Designing a minibinder against an HTH luxR-type protein

The target was an HTH luxR-type domain-containing protein from Alcaligenaceae, possibly a single domain of it.

Target sequence: MSATALPATPPPTNSALNPNGNPAPGPVRTIKPLSKRQVSCLQWAAVGKTSWETARILGISESTVNFHLSNACAKLGVRGRRAAVVMALRLGLIVHLTA

Starting binder: MDAFDYLEATLTKEQNKRFHKWLRKQAAIDIGSPEAAILIDWEGPEGNKLFLRYIKRFEREVL

Predicted complex (target, then binder):
């Protein structure tokens, strides 16, 4: 059922992109699920919020926002927050909103 | 509250910045791989316990 033949996957945040496991012995780029906090930070970045603004919205420190964004970049195999936002949008891990 | 909630409740903004910088180095040393350390699931149950242990270690050894 997790094969591409069945469209019954419920896409809560990002499960529609990697129904299979991650065959990542290190050198091969892997698609790993982003955490809830990573998705939240990327979602606000995608609508143009700075890390400071995101921190105020989420009620955490800016440094913790940056920590989540950095880890998200590593999981997506990209460098920089703009690349992470673009990759997350392309993979359907976040949604583009008009803000 | 999980370990991230504990972090925000316990450390100042400046200490939080120092903690994340310190953690990146310490986890890489302890695991022996910076790539593996970055990929730890800090929000899963085991990673969250480990994150809390690092916060308390930071308080003891750095602060």
């Amino acid at each position: 059922m997790s094969a591409t033949a069945l469209p019954a996957t419920p896409p809560p945040t990002n499960s529609a992109l990697n129904p299979n496991g991650n065959p990542a012995p290190g050198p091969v780029r892997t698609i790993k699920p982003l955490s809830k906090r990573q998705v939240s930070c990327l979602q606000w970045a995608a609508v143009g919020k700075t890390s400071w603004e995101t921190a105020r919205i989420l009620g955490i420190s800016e440094s913790t926002v940056n920590f989540h964004l950095s880890n998200a970049c590593a999981k997506l195999g990209v460098r920089g927050r703009r690349a992470a936002v673009v990759m997350a949008l392309r993979l359907g891990l976040i949604v583009h909103l008009t803000a | 509250m999980d370990a991230f909630d504990y972090l925000e409740a316990t450390l100042t903004k400046e200490q939080n910045k120092r903690f994340h910088k310190w953690l990146r180095k310490q986890a890489a040393i302890d695991i022996g791989s910076p790539e593996a350390a970055i990929l730890i699931d800090w929000e899963g149950p085991e990673g969250n316990k480990l994150f809390l242990r690092y916060i308390k270690r930071f308080e003891r050894e750095v602060l």

Every structure and binding outcome described here was predicted by computation, and none was measured.

1. The first swap was H20Y, in the binder's second helix, where the histidine lay against target S63, T64 and F67 and hydrogen-bonded to T64. The modelled interface improved, and this design became the template, the running best on which further swaps were made. Tyrosine kept the same contacts, although binder N16 lost its hydrogen bond to T64. The larger ring may have covered the patch more fully while still offering a polar group.

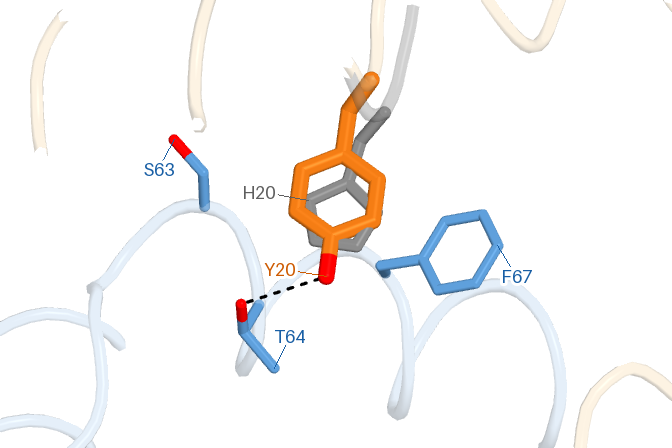
H20Y beside target S63, T64 and F67, with the old side chain in gray, the new one in orange and target residues in blue. Dashes in these pictures mark polar contacts in a single prediction; a bond that most other predictions lack is treated as absent in the text.

2. One helical turn away, N16Q lengthened an amide side chain that now only grazed target S61 and S63. Predicted affinity was higher, and Q16 joined the template. Glutamine hydrogen-bonded to target S61 and T64, probably because its extra methylene brought the amide within reach of both.

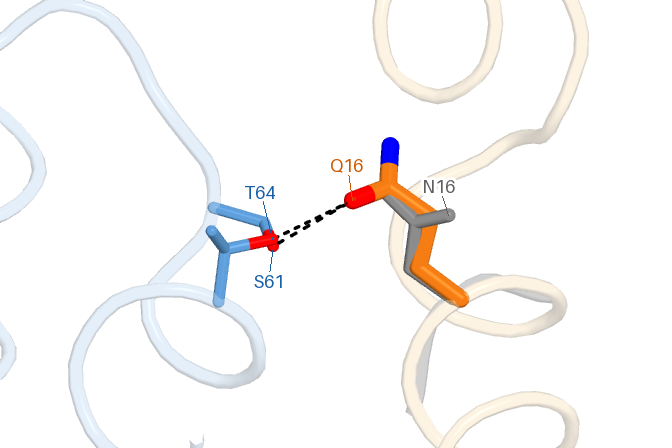
N16Q with target S61 and T64.

3. K13D reversed a charge near the start of the second helix, where lysine brushed target S61 and S63. The design ranked about the same, and the template kept K13. Aspartate made equally faint contact, suggesting that charge mattered little at this edge of the site.

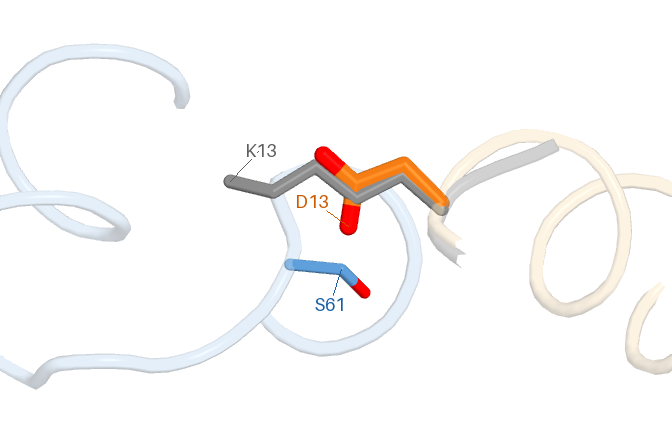
K13D near target S61, with the old binder laid onto the new pose.

4. In the third helix, I38K put a charged side chain in place of an isoleucine that rested on target A74. The swap was predicted to be harmless but no help, and was not kept. Lysine only skimmed target N71 and A74, while binder R24 lost its contact with target F67 and its hydrogen bond to N71. These contacts were apparently dispensable here.

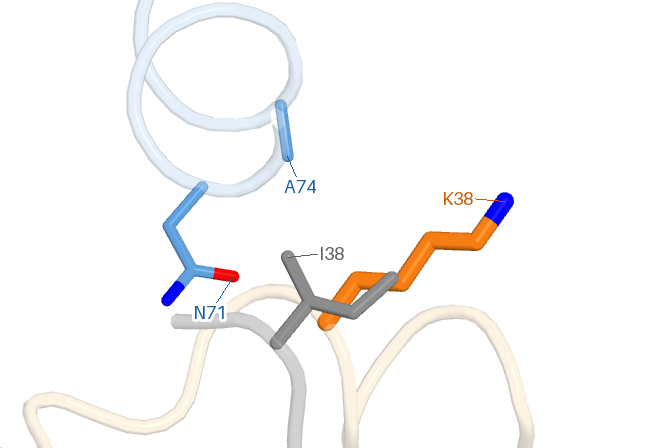
I38K with target N71 and A74.

5. Y20S exchanged the ring covering target S63, T64 and F67 for a small side chain that also carried a hydroxyl. The design ranked far worse, so Y20 stayed. The binder could no longer be placed reliably on the target, leaving no contacts to interpret. Serine was presumably too short to replace either the ring's packing or its hydrogen bond to T64.

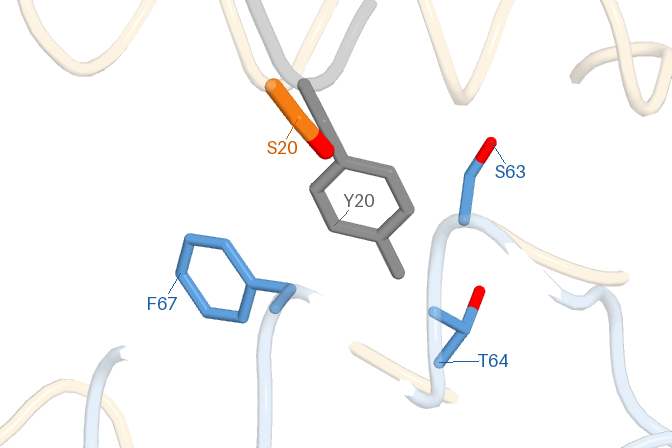
Y20S with target S63, T64 and F67.

6. K13N tried a neutral amide in place of the lysine at the fringe of target S61 and S63. Predicted affinity was essentially unchanged, and the template stood. Asparagine hardly reached those serines either. With positive, negative and neutral residues faring alike, this position seemed to contribute little.

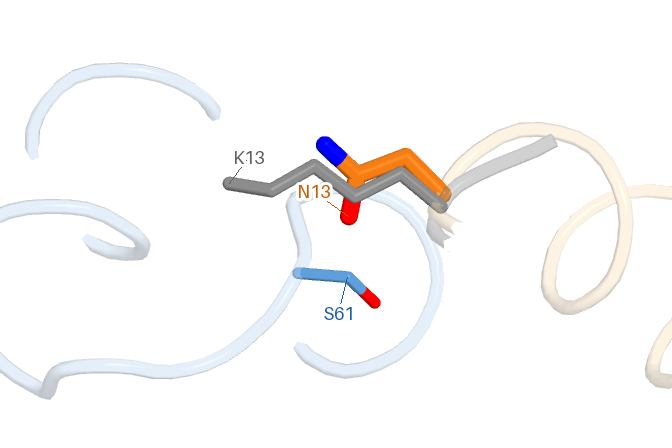
K13N near target S61.

7. With Y20R, a long, positively charged side chain replaced the tyrosine lying across target S63, T64 and F67. This was computed to be highly unfavorable and was discarded. No dependable binding arrangement emerged. Length and hydrogen-bonding capacity were probably no substitute for a rigid aromatic ring.

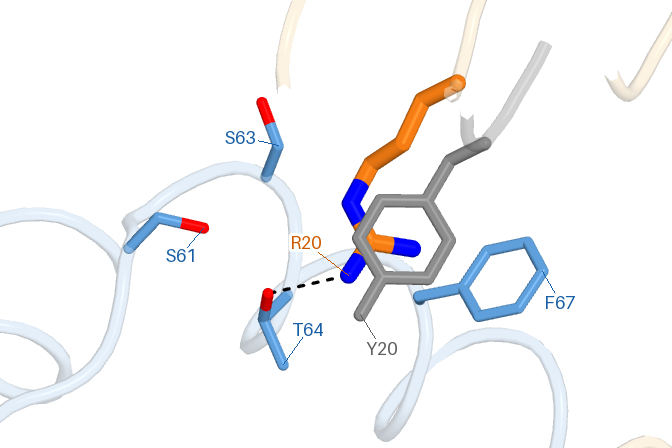
Y20R with target S61, S63, T64 and F67.

8. Y20W offered a larger ring system where tyrosine contacted target S63, T64 and F67 and hydrogen-bonded to T64. The modelled interface deteriorated sharply, and the template retained tyrosine. Tryptophan touched the same residues, but its hydrogen bond went to S63, and binder R24 and F51 both lost contact with F67. The bulkier indole may have disturbed the packing around that target ring.

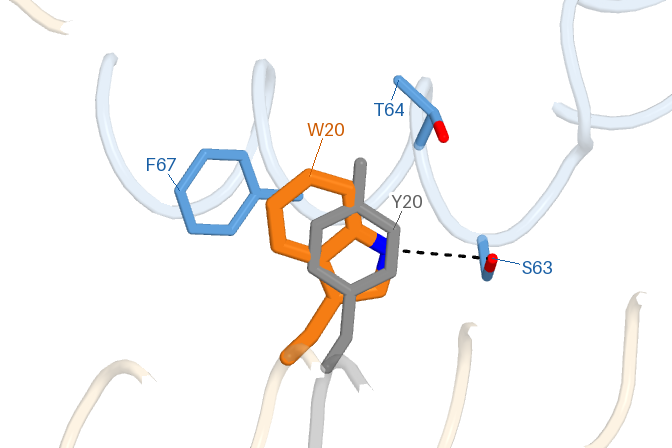
Y20W with target S63, T64 and F67.

9. In the first helix, F4Q placed a polar amide where phenylalanine nestled against target R37, F67 and H68. Predicted affinity was lower, so F4 remained. Glutamine still touched R37 and hydrogen-bonded to H68, but no longer met F67. Binder R24 also let go of target F67 and N71, while binder D41 gained a salt bridge to target K75. The new polar contacts apparently could not repay the lost aromatic packing.

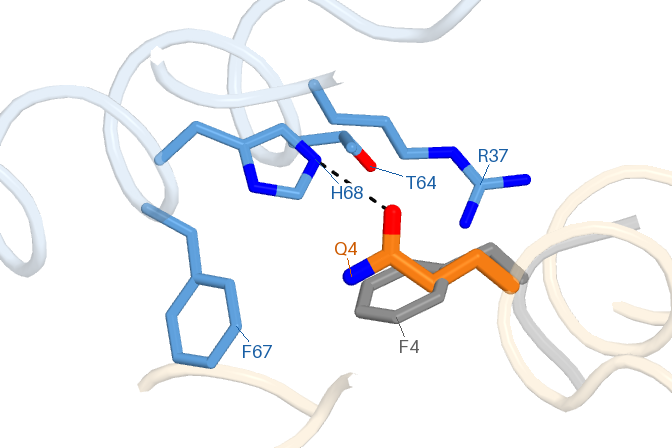
F4Q with target R37, T64, F67 and H68.

10. D5E lengthened an acidic residue in the first helix. The aspartate had formed a salt bridge with target R37 in the starting design, but only grazed it in the template. The swap was predicted to be helpful, and E5 was carried forward alongside Q16 and Y20. Glutamate also made only glancing contact with R37, so the contacts did not explain the gain. Its greater preference for helices was one possible reason.

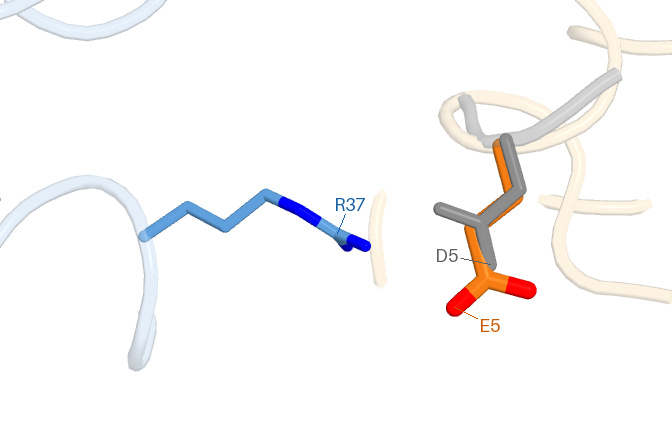
D5E near target R37.

11. Q16R substituted arginine for the glutamine that hydrogen-bonded to target S61 and T64. Predicted affinity was much lower, and the swap was dropped. Arginine lay against S61 and bonded to it, but the link to T64 was gone. Binder E8 gained a hydrogen bond to S61, whereas binder R24 lost target F67 and N71, and binder E43 lost its packing against target S35. The long, charged side chain probably fitted poorly and shifted the surrounding interface.

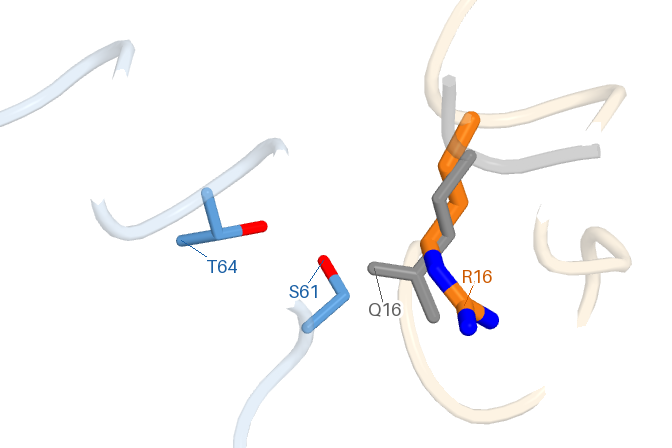
Q16R with target S61 and T64.

12. Y20S came up again, now on the template containing E5, removing the ring that sat on target S63, T64 and F67. Once more the design ranked far worse and was set aside. As before, it had no trustworthy placement, suggesting that E5 had not eased the dependence on that ring.

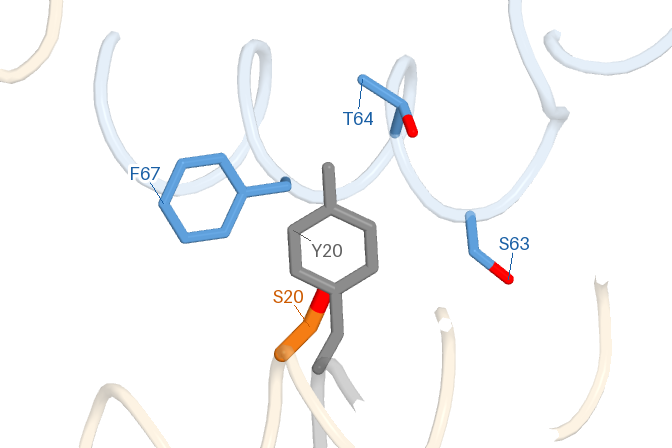
Y20S in the E5 template, with target S63, T64 and F67.

13. E8L made a first-helix position hydrophobic. The glutamate had leaned on target I60 and hydrogen-bonded to T64 and the backbone of S61. The swap was predicted to be very harmful, and E8 was retained. Leucine scarcely reached target G59, I60 and S61; binder Q16 lost its bond to T64, and binder R24 lost target F67 and N71. The carboxylate had likely anchored a polar network that a hydrocarbon side chain could not join.

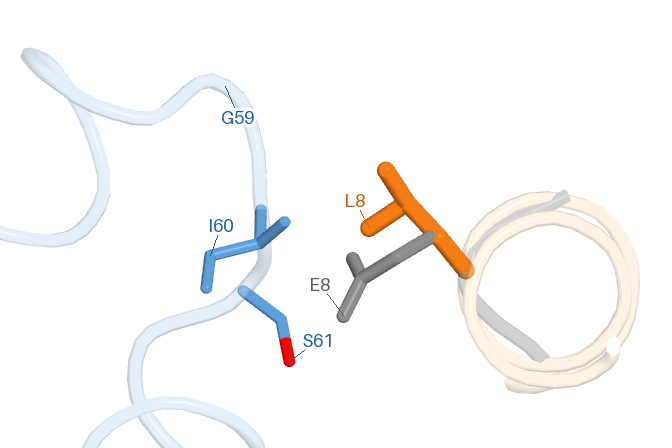
E8L near target G59, I60 and S61, with the old binder laid onto the new pose.

14. Y20F removed just the hydroxyl from the tyrosine that covered target S63, T64 and F67 and bonded to T64. The modelled interface deteriorated, leaving the template as it was. Phenylalanine preserved the packing but lacked the hydrogen bond. The penalty was smaller than with serine, which suggested that the ring supplied much of the benefit and a well-placed hydroxyl added to it.

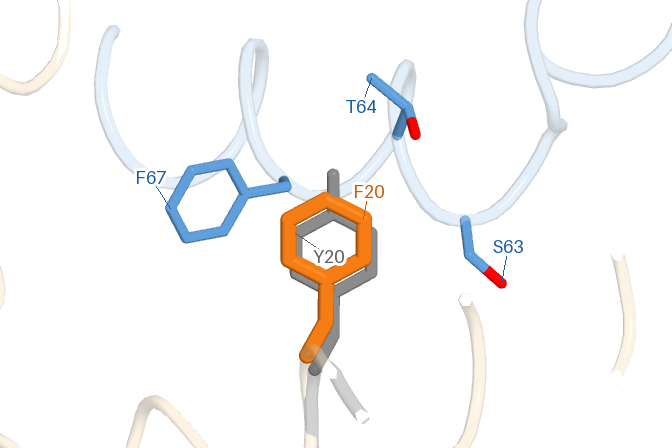
Y20F with target S63, T64 and F67.

15. Q16T put a short, branched polar residue in place of the glutamine bridging target S61 and T64. It ranked worse and was not adopted. Threonine made only faint contact with target S61, S63 and T64, and both hydrogen bonds disappeared. Together with asparagine and arginine, this pointed to a need for a polar group with the particular reach of glutamine.

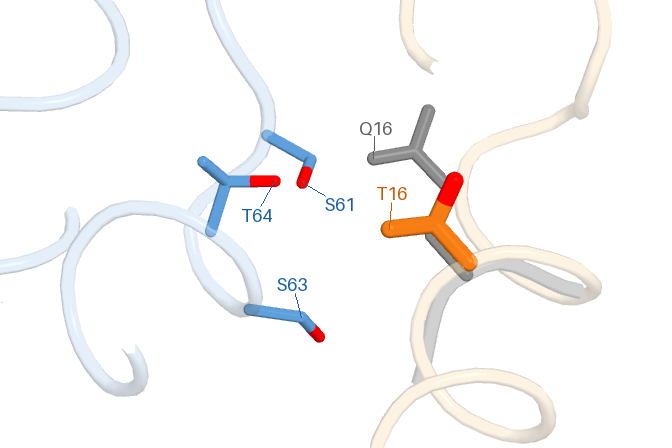
Q16T with target S61, S63 and T64.

16. F4E introduced a negative charge where phenylalanine met target R37, F67 and H68. The swap was computed to be unfavorable, and the template kept F4. Glutamate formed a salt bridge with R37, hydrogen-bonded to H68 and touched target I60 and T64, but left F67. Binder D2 and E43 both lost their salt bridges to R37, so the new acid may have competed with them while, like glutamine, giving up aromatic packing.

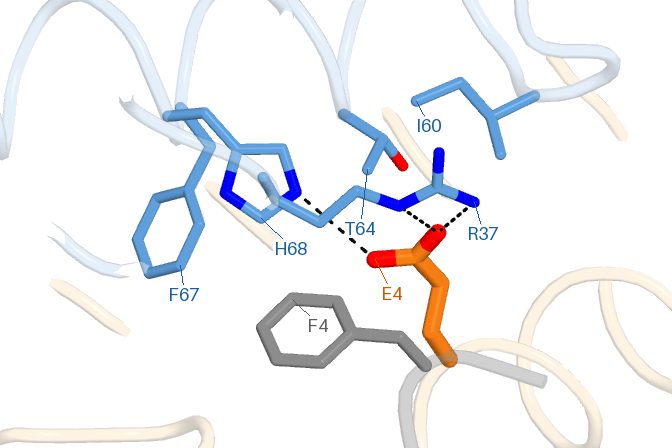
F4E with target R37, I60, T64, F67 and H68.

The best design overall combined H20Y, N16Q and D5E. It ranked far better than the starting binder, and its interface was predicted with confidence.

Final binder: MDAFEYLEATLTKEQQKRFYKWLRKQAAIDIGSPEAAILIDWEGPEGNKLFLRYIKRFEREVL

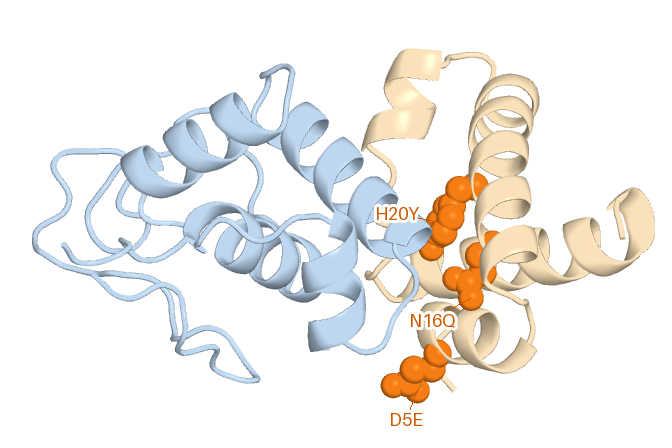
The whole final complex, with the target in pale blue, the binder in pale orange and the side chains that differ from the start as orange spheres.

Against this target, the predictions favored a binder that surrounded target F67 and hydrogen-bonded to target S61 and T64. Binder F4, Y20, L23, R24, W42 and F51 gathered around F67. Position 20 did best with tyrosine, supplying both a ring and a bond to T64, and position 4 preferred its aromatic ring to either polar replacement. The polar network favored glutamate at binder position 8 and glutamine at 16. Binder D2 and E43 formed salt bridges with target R37, and binder L39 rested on target A74, although these positions, like 23, 24, 42 and 51, were never swapped.

At the binder's margins, glutamate was preferred to aspartate at position 5, while positions 13 and 38 tolerated the swaps tried. The predictions argued against removing or enlarging the ring at 20, dropping its hydroxyl, using a shorter or longer side chain at 16, making 8 hydrophobic, or trading the ring at 4 for polar contacts.